Student: The target is a glutaredoxin from Pseudomonadota, a small enzyme of the family that uses glutathione to reduce disulfide bonds. The binder is a nanobody, and both chains are numbered sequentially from their first residue.
Target sequence: MSRSVLDQSCIHPSAVSSVGGGYQETLNEVQQALAENSIVVVGMAQNPFCRKARQQLQKSGHSFCDLSYGSYFSQWHRRLAIKLWSGWPSLPMVFVNGVLIGGANELQALASSGELDTLLSDKK
Starting nanobody: QVQLVESGGGSVQAGGSLRLSCAASGVTDDRFEMGWFRQAPGKQREFVAAIDLEDDSTYYADSVKGRFTITRDNAKNTMYLQMDSLKPEDTAVYYCNAVNFVSESYVRTYWGQGTQVTVSS

Predicted starting complex, target first:
């Protein structure tokens, strides 16, 4: 089931340049990391769930790319642009072989069931 | 019930120092992040300093780097802001801020009542 997005025909031309949150250079950085790394964590400082996700991966011995954009009080527009792009509403965002699996809770569930190792083994 | 009580504000001459305190009650542990904000007359509230709960990493607005120091006393649930080399531009109401990460998608934000800092030329 695909998520709802506002149709382009319902966006006034004067508003088009403001849609999507901007920060294309940041989005490019994330996409490059996805192409170059089997695990990418997109997160921020001063967020205990981002910390939990990073610690989970460190304990399990998995290599990952850690992309961190600001803290609770800074760079929130940058993080908003990433959320608008991915559709995931919170941080962290965890990607395995370029596929968004969710946040810290979803990562913990996949690791606990053994499915994380299966996903990494099933690379394309 | 979470309560934040600021103290230590007052009037001081330019070049002087003040130390602000924020005592937190009703706060439990590792899901609670704290910082300082300020609001000058006619301006929007702005970030001043924050400290990371787990590793005590500190973050500062560019306008205060090198002059302000944030610290924390976990035993007392108290955060401090040492303000040195004060300038008239630092005149503002200073607010203690706390954020409780209830879940990945839900945070609850708390503000103190503020303490006035006035810096004279």
């Amino acid at each position: 089931m695909s998520r709802s997005v506002l149709d382009q025909s319902c966006i006034h031309p004067s508003a088009v340049s403001s849609v999507g949150g901007g920060y294309q250079e940041t989005l490019n950085e994330v996409q490059q990391a996805l192409a170059e790394n089997s695990i990418v964590v997109v997160g921020m400082a001063q967020n205990p769930f981002c910390r939990k996700a990073r610690q989970q991966l460190q304990k399990s011995g998995h290599s990952f790319c850690d992309l961190s954009y600001g803290s609770y009080f800074s760079q929130w527009h940058r993080r908003l642009a990433i959320k608008l792009w991915s559709g995931w509403p919170s941080l962290p965002m965890v990607f395995v072989n370029g596929v968004l699996i969710g946040g810290a809770n979803e990562l913990q569930a996949l690791a606990s069931s053994g499915e994380l190792d299966t996903l990494l083994s099933d690379k394309k | 019930q979470v309560q934040l009580v600021e103290s230590g504000g007052g009037s001081v001459q330019a070049g002087g120092s003040l130390r602000l305190s924020c005592a937190a009650s009703g706060v439990t542990d590792d899901r609670f992040e704290m910082g300082w904000f300020r609001q000058a007359p006619g301006k929007q509230r702005e970030f001043v300093a924050a400290i990371d709960l787990e590793d005590d990493s500190t973050y500062y607005a560019d306008s205060v780097k090198g002059r302000f120091t944030i610290t924390r006393d976990n035993a007392k649930n108290t955060m401090y802001l040492q303000m040195d080399s004060l300038k008239p531009e630092d005149t503002a109401v200073y607010y203690c801020n706390a954020v409780n990460f209830v879940s990945e998608s839900y945070v609850r934000t708390y503000w103190g009542q503020g303490t006035q800092v006035t810096v004279s030329s």
Where on the target does it sit?

Tutor: On a surface built from helix residues Pro48, Phe49, Arg51, Ala104, Asn105 and Glu106, and loop residues including Gln46, Asn47, Ser71, Tyr72, Phe73 and Ser90. It mixes exposed aromatic rings, polar groups and one prominent positive charge, Arg51. Nothing here was measured: the structures and the binding outcomes alike come from computation.

Student: Round 1 makes three mutations to the starting nanobody, all in CDR3: Asn97Met, Phe101Trp and Glu104Gln. Asn97 hydrogen-bonds to the target's Tyr72, Phe101 packs against Asn47 and Pro48, and Glu104 hydrogen-bonds around Ala104 and Asn105 but lies near the like-charged Glu106. Can this variant out-bind the reference, meaning the best design so far?

Tutor: Yes, it is predicted to, and it becomes the new reference. Trp101 now reaches Met44, Asn47, Pro48, Phe49 and Tyr72, and Met97 rests on Phe73. Gln104 keeps a hydrogen bond to the backbone of Ala104. The larger aromatic ring and the removal of a repelling charge may both help, but the round can't separate them.

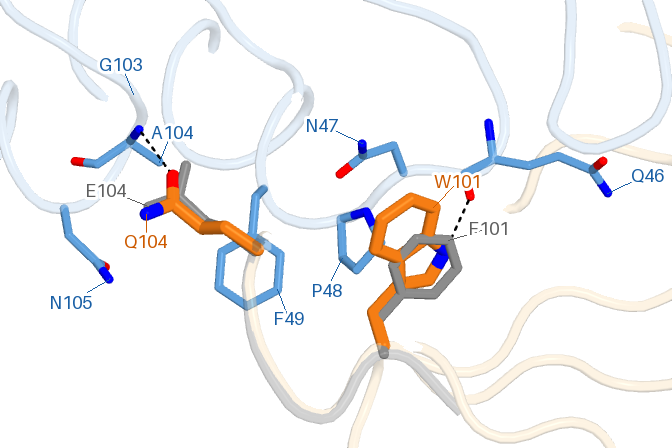
Phe101Trp and Glu104Gln, with the old side chains in gray, the new ones in orange and target residues including Pro48, Phe49 and Asn105 in blue. Each close-up shows one of several predicted models, with close polar atoms joined by dashes; the text follows the consensus of the predictions, so the two can differ.

Student: Round 2 tries Tyr59Arg in CDR2 with Trp101Arg in CDR3. Tyr59 packs on the target's Ala45 and Ser71, and Trp101 covers the patch you just described. Does the pair strengthen or weaken the complex?

Tutor: It weakens it, by a large predicted margin, so the reference stays. The model gives no trustworthy placement for either arginine, so there are no new contacts to read. A likely reason is that a charged chain is a poor substitute for tryptophan's broad ring.

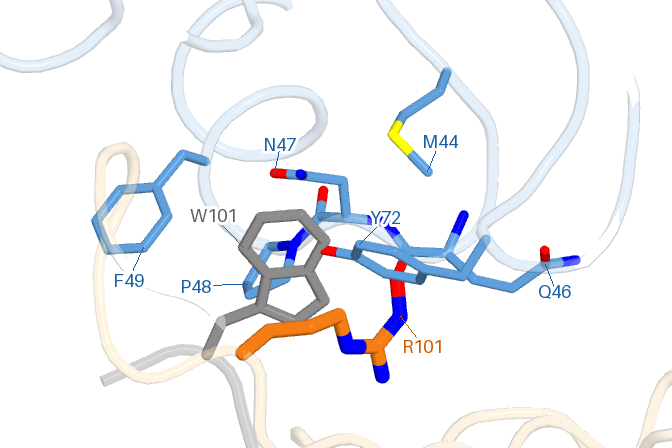
Trp101Arg, shown with target residues including Pro48, Phe49 and Tyr72.

Student: Round 3 pairs Glu33Asp in CDR1 with Ala50Lys in CDR2. Glu33 touches the target's Gln46 and forms a salt bridge with Arg51, while Ala50 sits against Phe73. Does this variant outperform the reference?

Tutor: No, it is expected to underperform badly, and it is dropped. Again the new side chains can't be placed reliably. Lysine would bring a charge to a spot where small, nonpolar alanine met an aromatic ring, which may be part of the trouble.

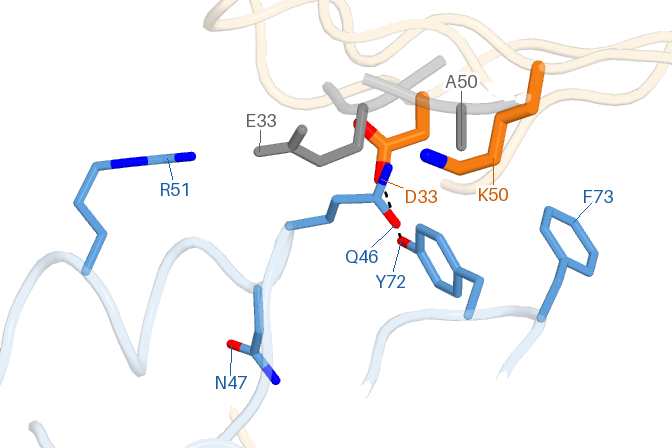
Glu33Asp and Ala50Lys, shown with target residues including Gln46, Arg51 and Phe73.

Student: Round 4 gives position 33 a different replacement, Glu33Ile, together with Asn100Glu in CDR3. Glu33 still has its salt bridge to the target's Arg51; Asn100 has no steady contact. What's the verdict?

Tutor: Favorable: stronger predicted binding, and a new reference. Ile33 packs on Gln46, Tyr72 and Phe73, while the nanobody's Asp52 and Glu54 take up salt bridges with Arg51. A nonpolar side chain probably suits those rings better, and Arg51 isn't left unpaired. Glu100 still has no steady contact, so its part is unclear.

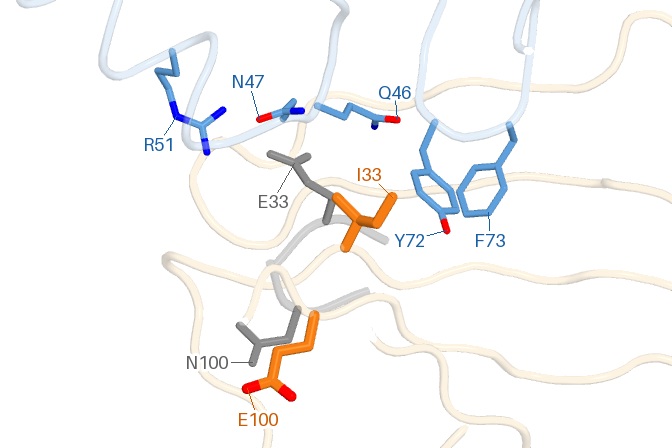
Glu33Ile and Asn100Glu, shown with target residues including Arg51, Tyr72 and Phe73.

Student: Round 5 combines Ile33Val with Tyr59Met. Ile33 has the contacts you just listed, and Tyr59 packs on the target's Ala45, Gln46 and Ser71. Does predicted binding go down?

Tutor: No, it goes up instead, and both mutations are carried forward. Val33 keeps Gln46 and Phe73, and Met59 keeps Gln46 and Ser71. Nearby, Asp55 gains a salt bridge with Arg51 and Thr109 packs on Tyr72. The swapped residues themselves touch slightly less, so their contacts don't explain the gain.

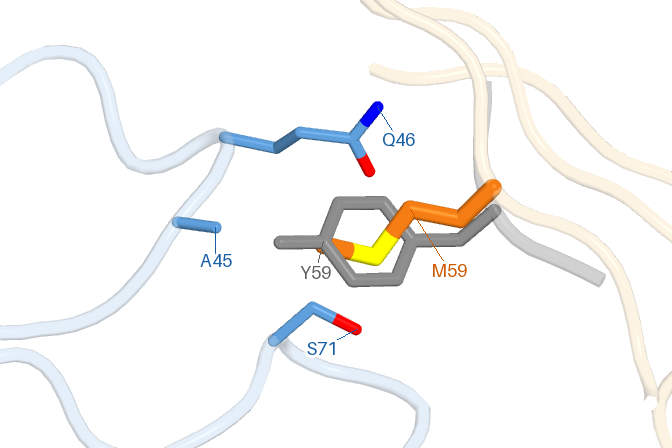
Tyr59Met, shown with the target's Ala45, Gln46 and Ser71.

Student: Round 6 changes three CDR2 residues: Ile51Tyr, Asp52Ala and Glu54Thr. Ile51 only grazes the target's Gln46. Asp52 packs on Gln46 and pairs with Arg51, as does Glu54. Is the variant better, worse or the same?

Tutor: Better, according to the prediction, and it becomes the reference. Tyr51 still only grazes Gln46, and Ala52 still packs on it. Thr54 packs on Pro48 and Arg51 and hydrogen-bonds to Arg51 through both backbone and side chain. Perhaps a small polar residue can serve Arg51 without a full charge, though three mutations share the result.

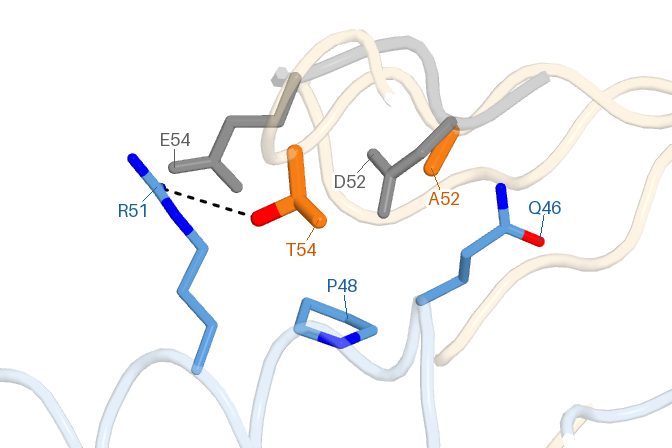
Asp52Ala and Glu54Thr, shown with the target's Gln46, Pro48 and Arg51.

Student: Round 7 is Ala52Leu with Trp101Leu. Ala52 packs on the target's Gln46; Trp101 packs on Asn47, Pro48, Phe49 and Tyr72. Can it out-bind the reference?

Tutor: No, it is predicted to fall far short, and the reference holds. Neither leucine has a dependable modelled position. Leucine is nonpolar, but smaller than tryptophan and not aromatic, so it may cover the patch poorly.

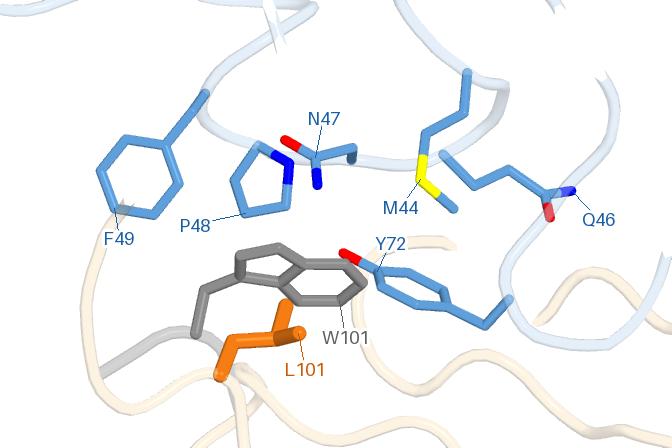
Trp101Leu, shown with target residues including Asn47, Pro48, Phe49 and Tyr72.

Student: Round 8 has Val33Trp, Thr58Leu and Met59Thr. Val33 packs on the target's Gln46 and Phe73, Thr58 makes slight contact with Gln46, and Met59 packs on Gln46 and Ser71. Stronger or weaker?

Tutor: Much weaker, by prediction, so nothing is kept. Trp33 actually gains contacts, with a hydrogen bond to Gln46 and packing on Tyr72, and Thr59 hydrogen-bonds to Gln46. But Leu58 loses touch, the nanobody's Phe47 and Ala50 come off Phe73, and Ser57 loses its backbone hydrogen bond to Gln46. Tryptophan's bulk may be displacing its neighbors.

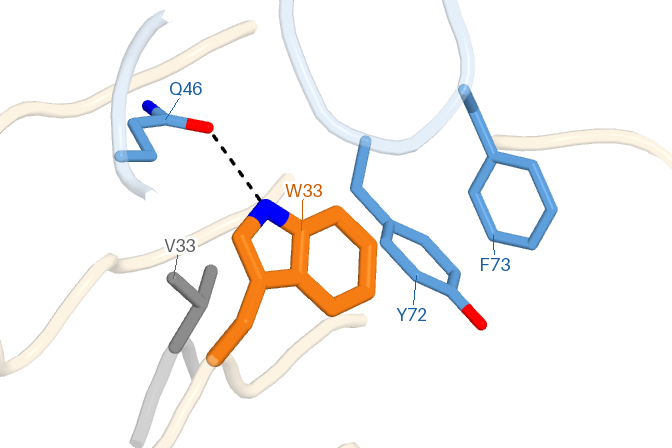
Val33Trp, shown with the target's Gln46, Tyr72 and Phe73.

Student: Round 9 brings Met59Tyr, Trp101Gln and Gln104Ile. Met59 and Trp101 are as before. Gln104 packs on the target's Phe49 and Asn105 and hydrogen-bonds with Ser90, Ala104, Asn105 and Glu106. Does this one outperform the reference?

Tutor: No, it is modelled as far worse and is set aside. Tyr59 moves to Ser74. Gln101 hydrogen-bonds to Asn47 and Tyr72 but no longer packs on Asn47. Ile104 retains only Phe49, plausibly because its nonpolar side chain can't replace glutamine's hydrogen bonds.

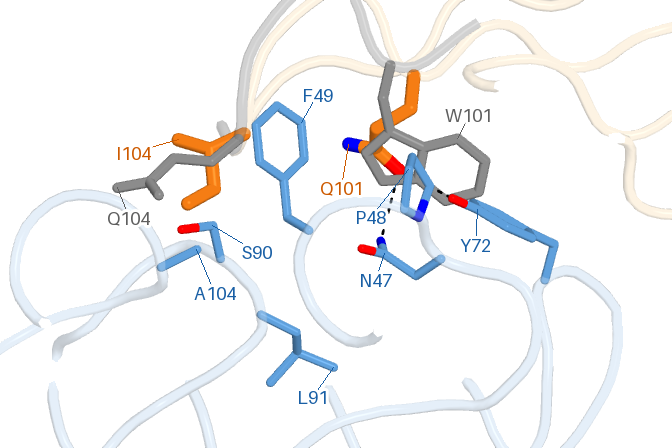
Trp101Gln and Gln104Ile, shown with target residues including Phe49, Tyr72, Ser90 and Ala104.

Student: Round 10 is Ser57Gly, Val99Asn and Ser105Asn. Ser57 hydrogen-bonds to the target's Gln46 through backbone and side chain, Val99 packs on Tyr72 and Phe73, and Ser105 lightly meets Ser90. What's the verdict?

Tutor: Unfavorable: much weaker predicted binding, and no change to the reference. Gly57 keeps only the backbone hydrogen bond, and Asn99 has just a faint contact with Tyr72. Asn105 does gain a hydrogen bond to Ser90. Polar asparagine probably fits poorly against the two rings.

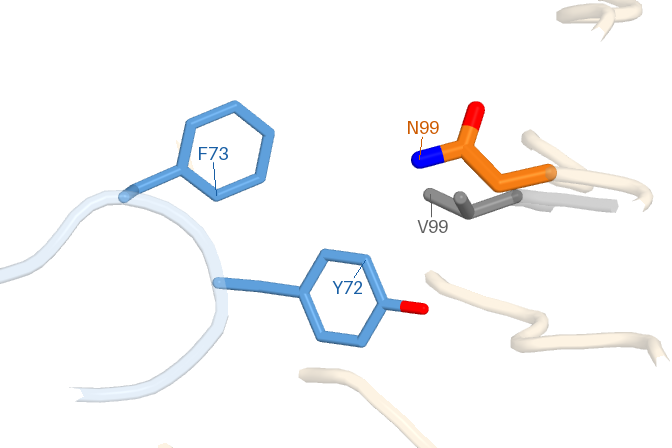
Val99Asn, shown with the target's Tyr72 and Phe73.

Student: Round 11 tests Tyr51Met, Trp101Phe and Ser103Asn. Tyr51 grazes the target's Gln46, Ser103 grazes Phe49, and Trp101 has its usual patch. Does predicted binding drop?

Tutor: Yes, it drops a long way, and the reference stands. Phe101 keeps Asn47, Pro48 and Phe49 but loses Tyr72, perhaps because its ring is smaller. Met51 and Asn103 touch as lightly as before. Thr54 also loses Pro48 and its backbone hydrogen bond to Arg51.

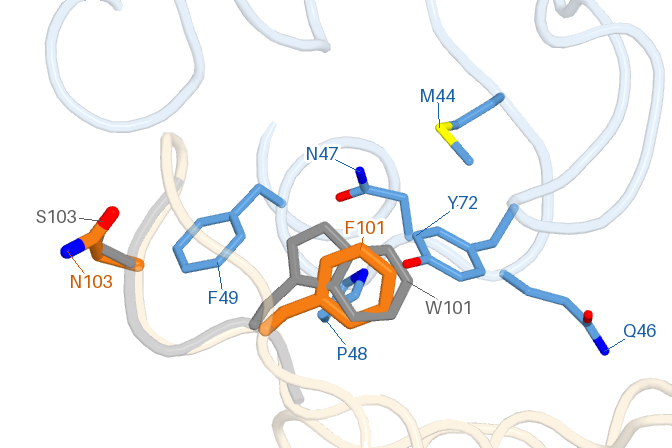
Trp101Phe and Ser103Asn, shown with target residues including Pro48, Phe49 and Tyr72.

Student: Round 12 repeats Trp101Phe, now with Gln104Glu. Trp101 and Gln104 have the contacts already described. Better, worse or the same?

Tutor: Worse, in the prediction, though not drastically; neither is kept. Phe101 again misses Tyr72. Glu104 still hydrogen-bonds around Ala104 and Asn105, but loses Ser90 and sits near the target's Glu106, where like charges would repel.

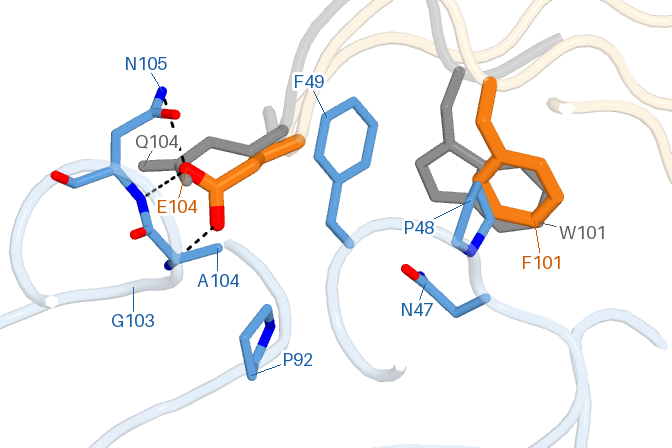
Trp101Phe and Gln104Glu, shown with target residues including Phe49, Ala104 and Asn105.

Student: Round 13 is Val33Ile with Met97Asn. Val33 packs on the target's Gln46 and Phe73, and Met97 on Phe73. Can it beat the reference?

Tutor: No, it is predicted to fall short, and the reference remains. Ile33 holds the same two contacts, while Asn97 hardly meets Phe73. Val99 also comes off Phe73, and Thr109 off Tyr72. Asparagine's polarity may suit that ring less than methionine did.

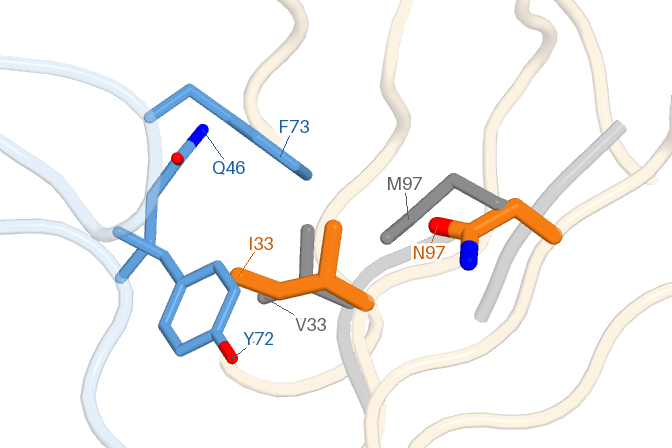
Val33Ile and Met97Asn, shown with the target's Gln46, Tyr72 and Phe73.

Student: Round 14 pairs Tyr51His with Ala52Pro. Tyr51 grazes the target's Gln46, and Ala52 packs on it. Does that strengthen or weaken the complex?

Tutor: It weakens it greatly, by prediction, and is rejected. His51 has no steady contact; Pro52 still packs on Gln46. Asp30 gains a salt bridge with Arg51, but Thr54 loses Pro48 and a backbone hydrogen bond to Arg51, and Ser57 loses its side-chain hydrogen bond to Gln46. These shifts don't clearly account for so large a drop.

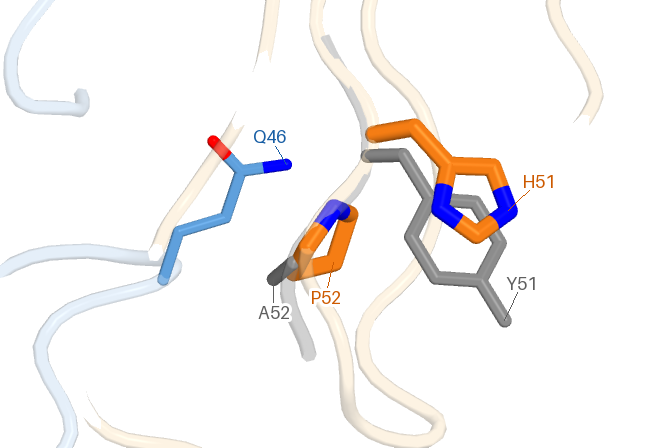
Tyr51His and Ala52Pro, shown with the target's Gln46.

Student: Round 15 has Tyr51Phe, Ser57Pro and Thr58Ala. All three old residues meet the target's Gln46, but only Ser57 hydrogen-bonds to it. Does the variant outperform the reference?

Tutor: No, it is expected to do far worse, so the reference is unchanged. Phe51 and Pro57 only graze Gln46, and Ala58 has no steady contact. Proline lacks serine's polar side chain, which may matter here, since both hydrogen bonds from position 57 are gone.

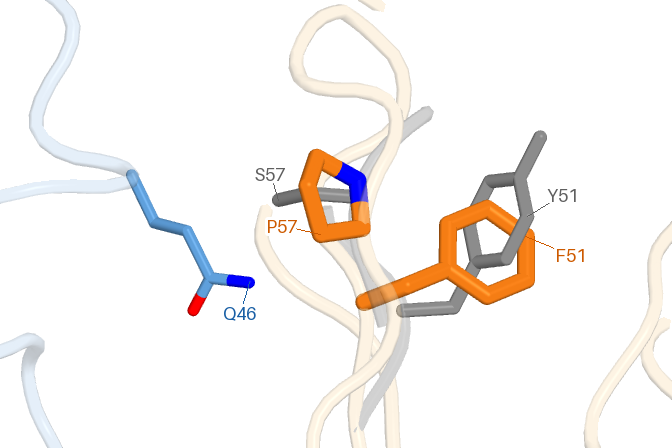
Tyr51Phe and Ser57Pro, with the old binder laid onto the new pose beside the target's Gln46.

Student: Round 16 is Asp55Glu with Thr58Ser. Asp55 packs on the target's Arg51, and Thr58 lightly touches Gln46. What's the verdict?

Tutor: Unfavorable: weaker predicted binding, and the mutations are not adopted. Glu55 leaves Arg51 for Gln46, hydrogen-bonding to its backbone. Ser58 still touches lightly, and Arg31 loses Phe49. The longer acidic side chain may simply reach past Arg51.

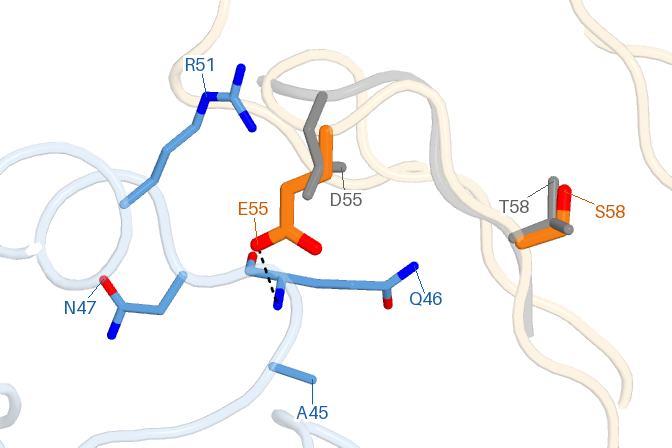
Asp55Glu and Thr58Ser, shown with target residues including Gln46 and Arg51.

Student: So which design ends up best?

Tutor: The one from round 6, predicted to bind far better than the start.
Final nanobody: QVQLVESGGGSVQAGGSLRLSCAASGVTDDRFVMGWFRQAPGKQREFVAAYALTDDSTMYADSVKGRFTITRDNAKNTMYLQMDSLKPEDTAVYYCMAVEWVSQSYVRTYWGQGTQVTVSS

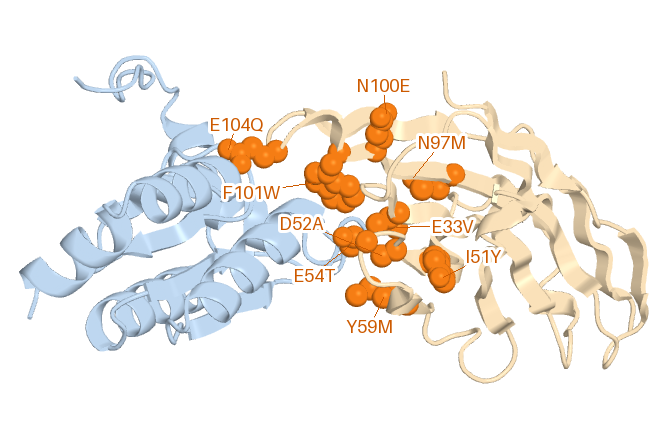
The whole final complex, with the target in pale blue, the binder in pale orange and the side chains that differ from the start as orange spheres.

Student: What does this target want from a binder?

Tutor: The predictions favor a large aromatic at position 101, against Asn47, Pro48, Phe49 and Tyr72. Tryptophan did best; arginine, leucine, glutamine and phenylalanine all appeared in losing rounds. Around Tyr72 and Phe73, they favor modest nonpolar side chains: valine at 33 and 99, methionine at 97, alanine at 50.

Position 104 seems to want a neutral side chain that can hydrogen-bond, as glutamine does near Asn105 and Glu106. In CDR2, threonine at 54 and aspartate at 55 suit Arg51, while serine at 57, methionine at 59 and a small alanine at 52 suit the area around Gln46.

Avoid charged or polar replacements facing the aromatic rings, excess bulk at 33, an acid at 104 and proline at 52 or 57. Hold all this loosely: every round changed at least two residues, so no single mutation was isolated, and whether the design really binds is unknown.